# Varying a minibinder against EACC1

The target was EACC1, an effector-associated constant component from Streptomyces.

Target sequence: MEIVIRLDEPERAEEELRSLYTWLLSEPEFRRHVRLSLASSRAPEPGAQGDMIDVLSLVLGTSLNTGALALSIATWRSTRPRQITVTLERSDGRSVTVTATSPQEAQRAVESLLDNDPGDASGATS

Starting binder sequence: NVTVDVNNMTDRGVRRLYRAALRGVSASSTGFRAMHRRQYLQLLPQVRRIRREREAAAARLGVPPN

The two are predicted to dock like this:
Amino acid sequence: MEIVIRLDEPERAEEELRSLYTWLLSEPEFRRHVRLSLASSRAPEPGAQGDMIDVLSLVLGTSLNTGALALSIATWRSTRPRQITVTLERSDGRSVTVTATSPQEAQRAVESLLDNDPGDASGATS
Amino acid sequence: NVTVDVNNMTDRGVRRLYRAALRGVSASSTGFRAMHRRQYLQLLPQVRRIRREREAAAARLGVPPN
């Protein structure tokens, strides 16, 4: 499965994508089962300034699914001080968005201490 | 399309993401399970910290915490 990862802030994309690249490769299982590359989505230019990195391309092996990638990216995102939205676009046209907006939700805390309202209590135990 | 919002996740939401990661993993693949467990154990405290910060901010703004 092929996946393209983009960020919603193009001017910081290279720095953050390099951070994510290093984060993912720090896990031996990702290194063994995922092919990662940093790339530019623009046509190559022969200039000396080098191409700006704006995507992280991945090929997932059969041992990993999009959920595993989303967990790893969410964990990485939780360590970043900036509120950057990460979008994963699959080759089949489906997408996964990791972290959305944060500042406004801090002002509108409606979550119970026991977490009752968004109750997806579908823990159908076996 | 799937959205994962770290700023609004609950403990249950983190478990759901962890279970989703495990669905693609063979029961005998200890390496993948260990990786997912480490990431779950990293993510859960961060989600709890973000929730506590949100609740504290709501209290300062005069919105009752839940």

All structures and the effects of all swaps were inferred from computer predictions rather than measured.

Step 1. With Phe32 to Ile, the binder was predicted to grip the target far worse. On the binder's second helix, Phe32 had rested against the target's Glu29, His33, Ser63 and Leu64. With a smaller, branched side chain there, the binder could not be placed reliably, leaving the cause unclear. The starting design stayed.

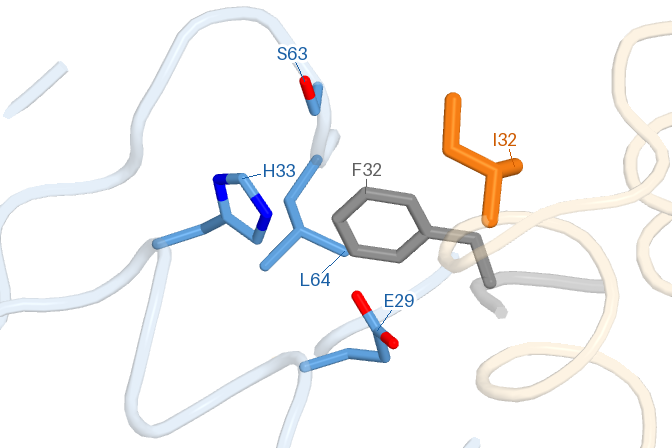
Phe32 to Ile, with the old side chain in gray, the new one in orange, and target residues Glu29, His33, Ser63 and Leu64 in blue. The close-ups each come from a single predicted structure, whose polar contacts are dashed; the text goes by what most predictions agree on, which may be fewer bonds.

Step 2. Against the best design so far, the Arg38 to Leu variant lost heavily on predicted affinity. Arg38, also on the second helix, had formed a salt bridge with the target's Glu27. Uncharged leucine cannot do that, which may explain why no convincing complex emerged. Arg38 was retained.

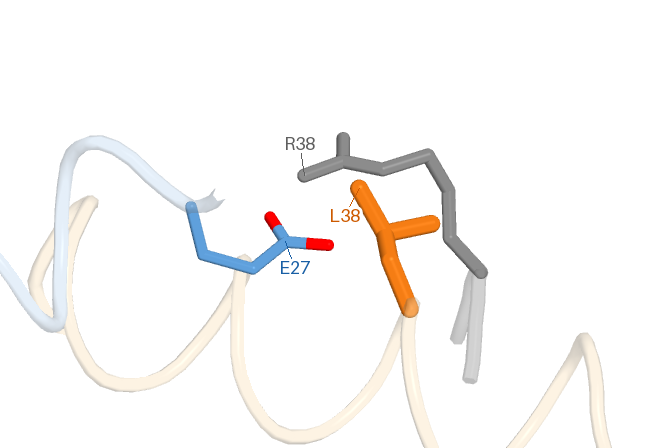
Arg38 to Leu beside the target's Glu27.

Step 3. Val4 to Ile was predicted to bind more tightly than the best design so far. This position on the binder's strand kept its backbone hydrogen bonds to the target's Thr97 and Thr99, while its side chain now reached Val96 as well as Val98. The extra carbon plausibly covered that hydrophobic surface more fully. Next door, the binder's Asp5 gained contacts with the target's Thr99 and Thr101, including a hydrogen bond to the Thr101 backbone. Val4 to Ile was carried forward.

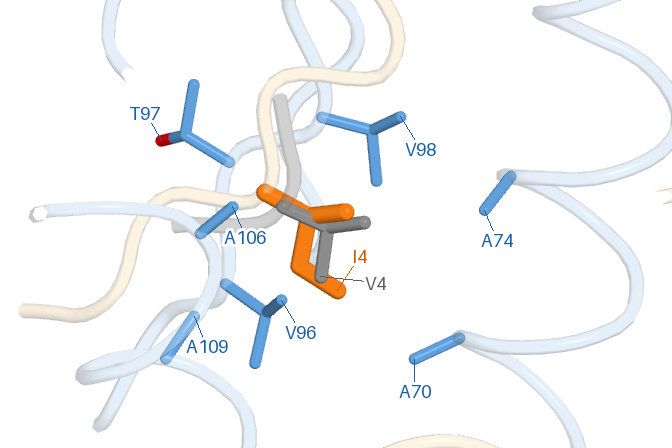
Val4 to Ile among target residues including Val96, Thr97 and Val98.

Step 4. Arg23 to Ile yielded a much looser binder in the prediction. Arg23 sat in a binder loop and had leaned on the target's Leu114. Although isoleucine might seem a natural partner for leucine, the variant had no dependable placement, and that contact alone did not explain why. The swap was dropped.

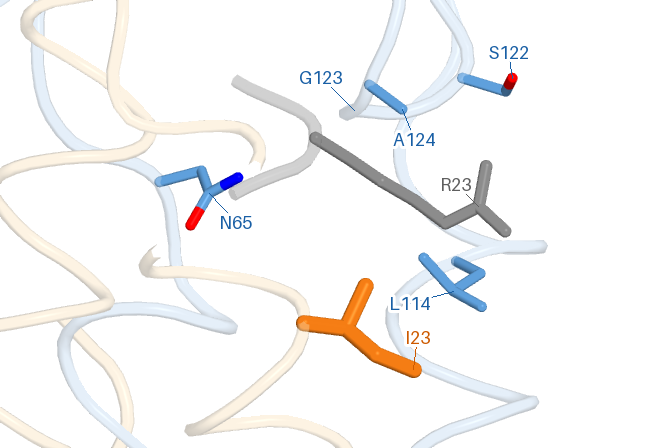
Arg23 to Ile, with target residues including Asn65 and Leu114.

Step 5. Under the Leu17 to Ala variant, the modelled interaction was strongly disfavoured. From the binder's first helix, Leu17 had nestled against Ala70 and Leu71 on a target helix. Alanine was probably too short to fill that hydrophobic space, and the bound arrangement became uncertain. Leu17 stayed.

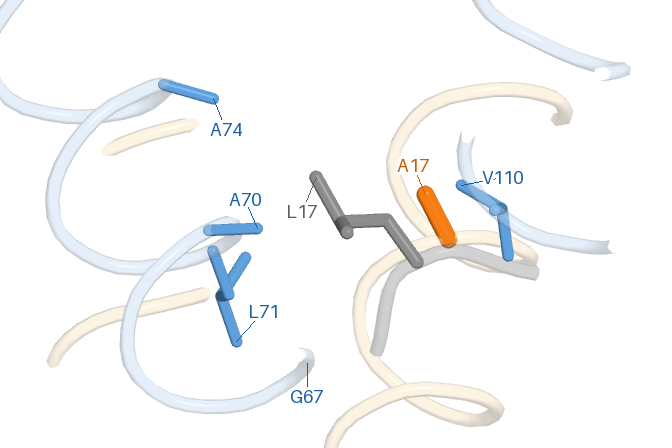
Leu17 to Ala facing the target's Gly67, Ala70, Leu71 and Ala74.

Step 6. When Val2 to Glu was introduced, the computed verdict for binding was improvement. This strand residue kept its backbone hydrogen bonds to the target's Ser95 and Thr97 but gave up valine's contacts with Val96 and Ala109. A negative charge may have suited the target's nearby Arg94 and Arg108, though no salt bridge appeared. Glu2 joined Ile4 in the best design so far.

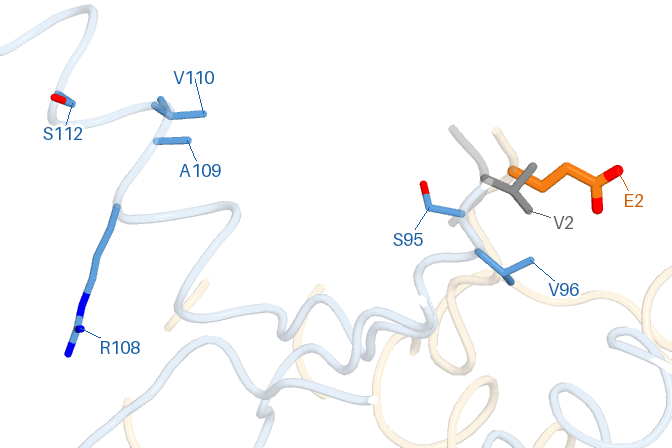
Val2 to Glu near the target's Ser95, Val96, Arg108 and Ala109.

Step 7. With Asn1 to Tyr, the binder was expected to hold the target far less well. At the binder's N terminus, Asn1 had hydrogen bonded to both the backbone and the side chain of the target's Ser95. Tyrosine merely lay against that serine, suggesting that a bulky ring was a poor substitute for those polar links. Asn1 was kept.

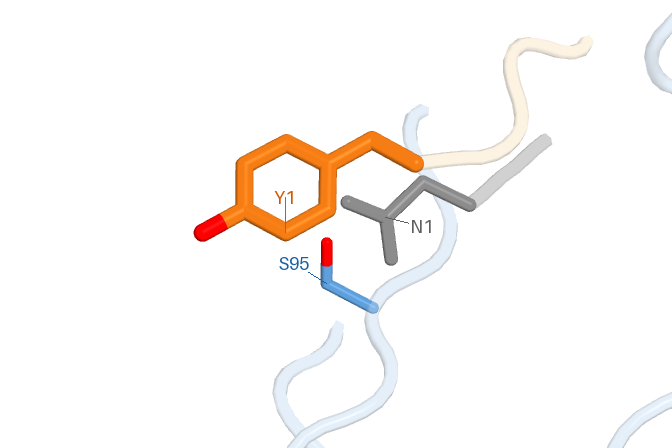
Asn1 to Tyr next to the target's Ser95.

Step 8. Compared with the best design so far, the Ala57 to Phe variant lost on computed affinity. Neither residue made lasting contact with the target from this spot on the second helix. Elsewhere, the binder's Asp5 lost its hydrogen bonds to the target's Thr101, so the effect may have been indirect. The swap was set aside.

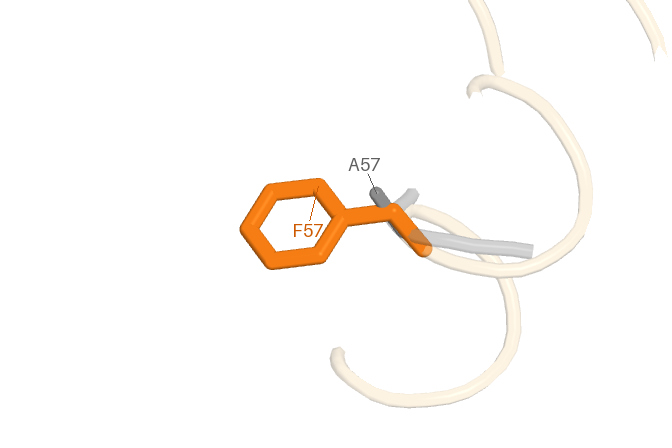
Ala57 to Phe, with no target residue close enough to draw.

Step 9. The prediction flagged Gln39 to Met as probably looser than the best design so far. From the second helix, Gln39 had touched the target's Leu71 and Ser72, with a hydrogen bond to Ser72 and another, involving backbone, to Thr75. Methionine kept the packing and added the target's Glu27, while the binder's His36 picked up Leu71. Both hydrogen bonds vanished, however, and the extra packing apparently did not repay them. Gln39 remained.

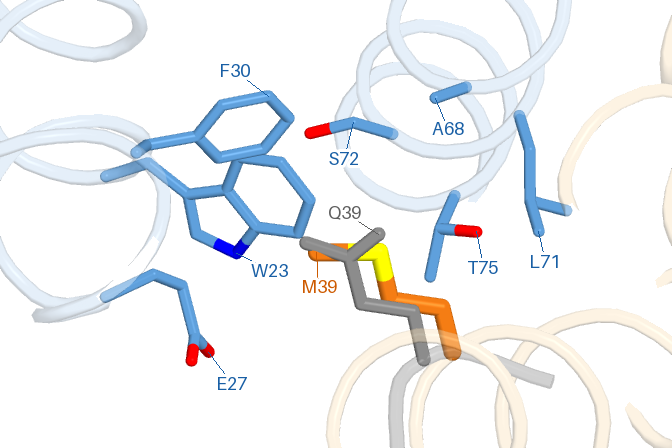
Gln39 to Met among target residues including Glu27, Leu71, Ser72 and Thr75.

Step 10. Phe32 to Ile, applied this time to a binder carrying Glu2 and Ile4, yielded tighter predicted binding. Isoleucine met the same target residues as phenylalanine: Glu29, His33, Ser63 and Leu64. New hydrogen bonds involving backbone linked the binder's Arg23 to the target's Asn65, and its Gln39 to Ser72. The same swap had fared far worse in step 1, so perhaps the altered strand now anchored the binder well enough for it to settle around a smaller side chain. Ile32 was carried forward.

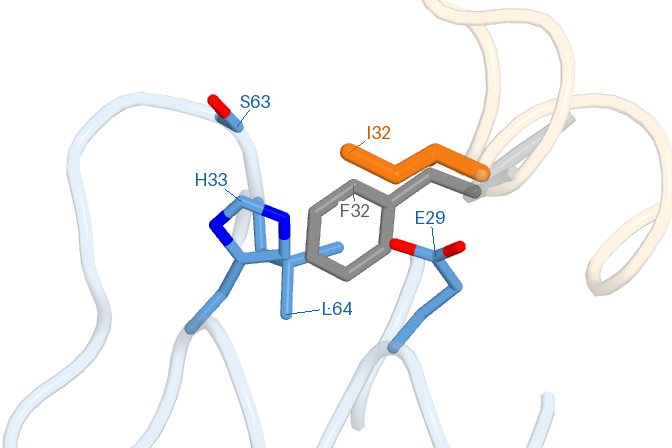
Phe32 to Ile against the target's Glu29, His33, Ser63 and Leu64.

Step 11. Under the Arg23 to Leu variant, interaction with the target was predicted to be heavily disfavoured. Arg23 had made a backbone hydrogen bond with the target's Asn65, whereas the variant gave no trustworthy complex. Leucine offers the same backbone groups, so, taken with step 4, this suggested that the loop preferred a long, charged side chain to a hydrophobic one. Arg23 stayed.

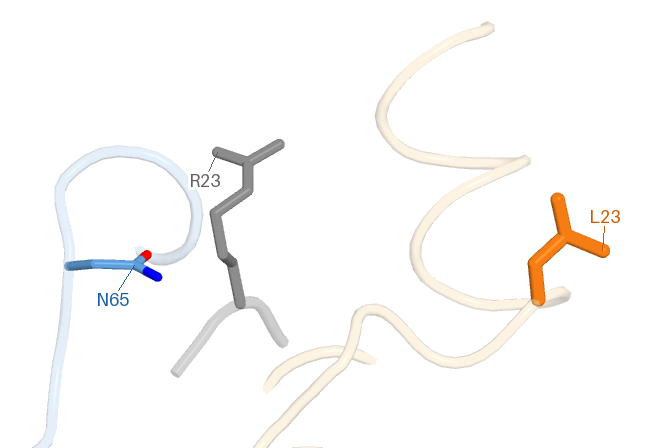
Arg23 to Leu beside the target's Asn65.

Step 12. When Leu61 to Val was introduced, the modelled verdict for binding was severe impairment. Late in the binder's second helix, neither side chain consistently touched the target, so the contacts did not explain the result. Leu61 was retained.

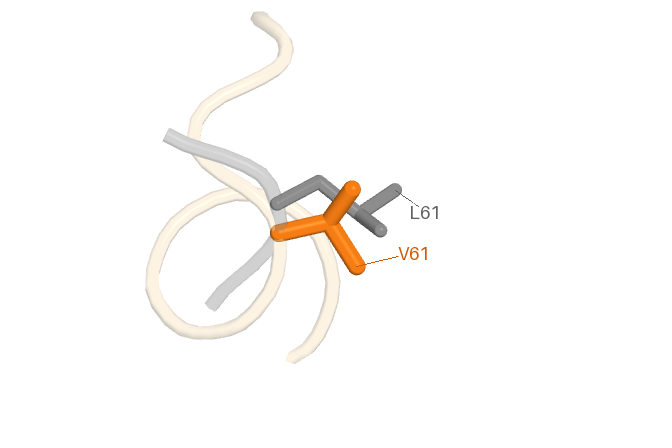
Leu61 to Val, with no target residue within drawing distance.

Step 13. With Val25 to Ile, the binder's predicted grip was far weaker. Val25, in a loop, had only grazed the target's Ser63, yet one added carbon left the binder without a reliable position. The loop may have had little room to spare, though so faint a contact could not establish that. The swap was discarded.

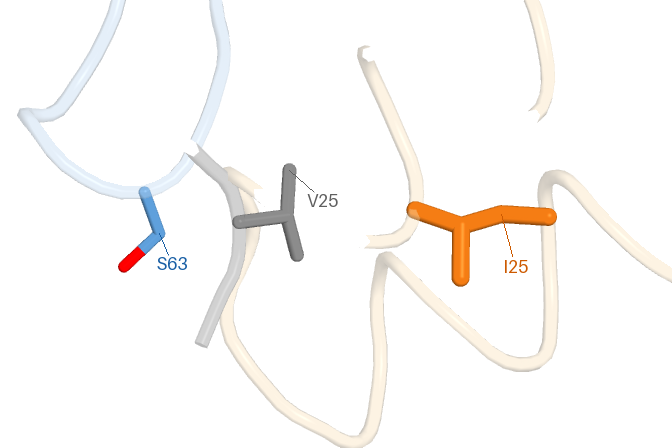
Val25 to Ile near the target's Ser63.

Step 14. Against the best design so far, the Asn8 to His variant won on predicted affinity. In the loop after the binder's strand, Asn8 had just brushed the target's Thr101, and histidine made no persistent contact at all. The contacts offered no reason for the gain. His8 was carried forward.

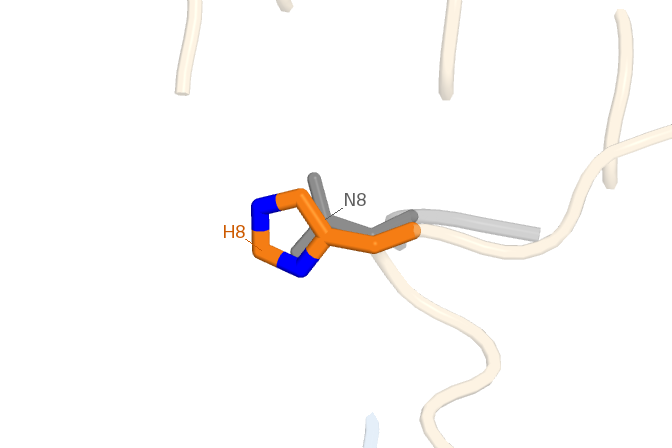
Asn8 to His, with no target residue near enough to show.

Step 15. Glu2 to Lys was predicted to be much looser than the best design so far. Glu2 had paired through its backbone with the target's Ser95 and Thr97, while the lysine variant could not be positioned with any certainty. The reversed charge may have been repelled by the target's nearby arginines. Glu2 stayed.

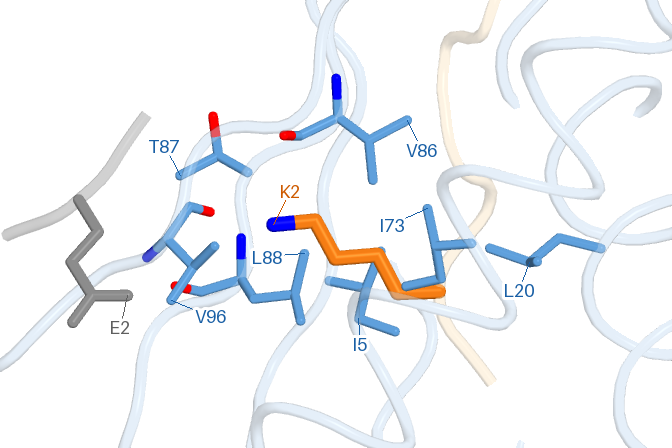
Glu2 to Lys, with target residues including Val86, Thr87, Leu88 and Val96.

Step 16. Ala21 to Trp yielded a far looser binder in the model. On the first helix, Ala21 had tucked its methyl group against the target's Ala68 and Leu71. Tryptophan was probably too large for such a close approach, and no credible bound arrangement resulted. Ala21 was kept.

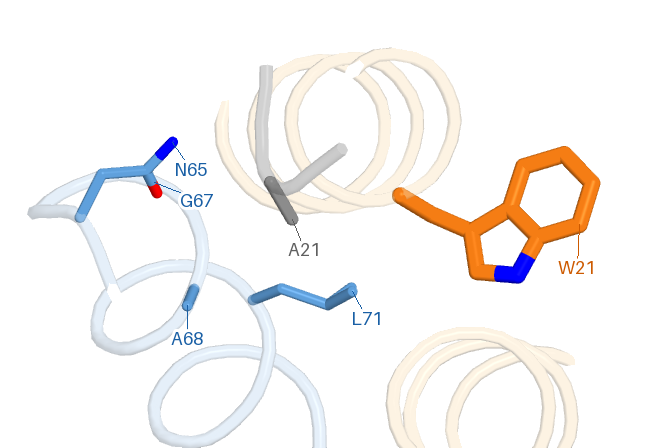
Ala21 to Trp facing the target's Asn65, Gly67, Ala68 and Leu71.

Step 17. Under the Glu2 to Arg variant, the computed interaction was strongly disfavoured. Backbone pairing with the target's Ser95 and Thr97 again gave way to an uncertain complex. With lysine and arginine faring alike, and glutamate beating valine, charge was a plausible explanation. The swap was dropped.

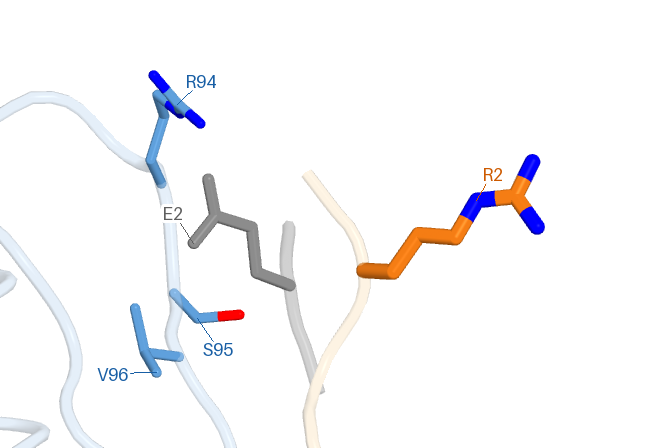
Glu2 to Arg beside the target's Arg94, Ser95 and Val96.

The best design overall came from step 14. It combined Val2 to Glu, Val4 to Ile, Asn8 to His and Phe32 to Ile, and was predicted to bind far better than the start, with a confidently modelled interface.

Final binder sequence: NETIDVNHMTDRGVRRLYRAALRGVSASSTGIRAMHRRQYLQLLPQVRRIRREREAAAARLGVPPN

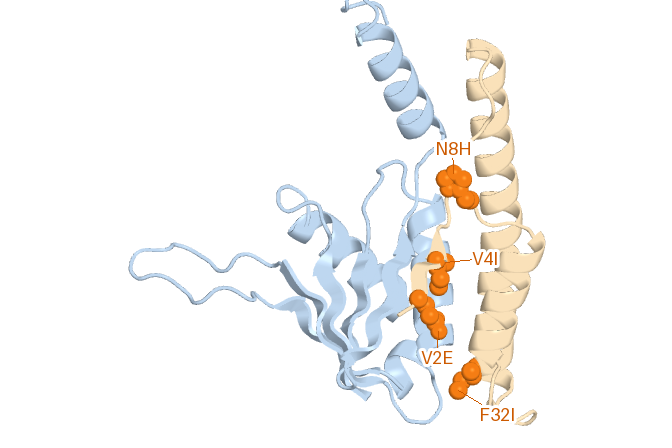
The whole final complex, with the target in pale blue, the binder in pale orange and the side chains that differ from the start as orange spheres.

The predictions favoured a binder that engaged both the target's strand and its helices. Binder positions 2, 4 and 6 paired through their backbones with the target's Ser95, Thr97 and Thr99. Along this stretch, the preferred side chains were a hydrogen-bonding asparagine at 1, an acidic glutamate at 2 and a hydrophobic isoleucine at 4.

Against the target's helices, the predictions favoured a substantial hydrophobic side chain at binder position 17 and a small one at 21, both meeting the target's Leu71. They also favoured arginine at 38 to pair with the target's Glu27, and glutamine at 39 to hydrogen bond with Ser72. Isoleucine beat phenylalanine at 32 only once Glu2 and Ile4 were present, so that preference depended on the rest of the binder.

The predictions argued against positive charge at binder position 2, large aromatics at 1 and 21, shortening 17, and hydrophobic replacements at 23, 38 and 39. They also preferred His8, Val25, Ala57 and Leu61 to the alternatives tried, a reminder that positions with little or no target contact could still matter.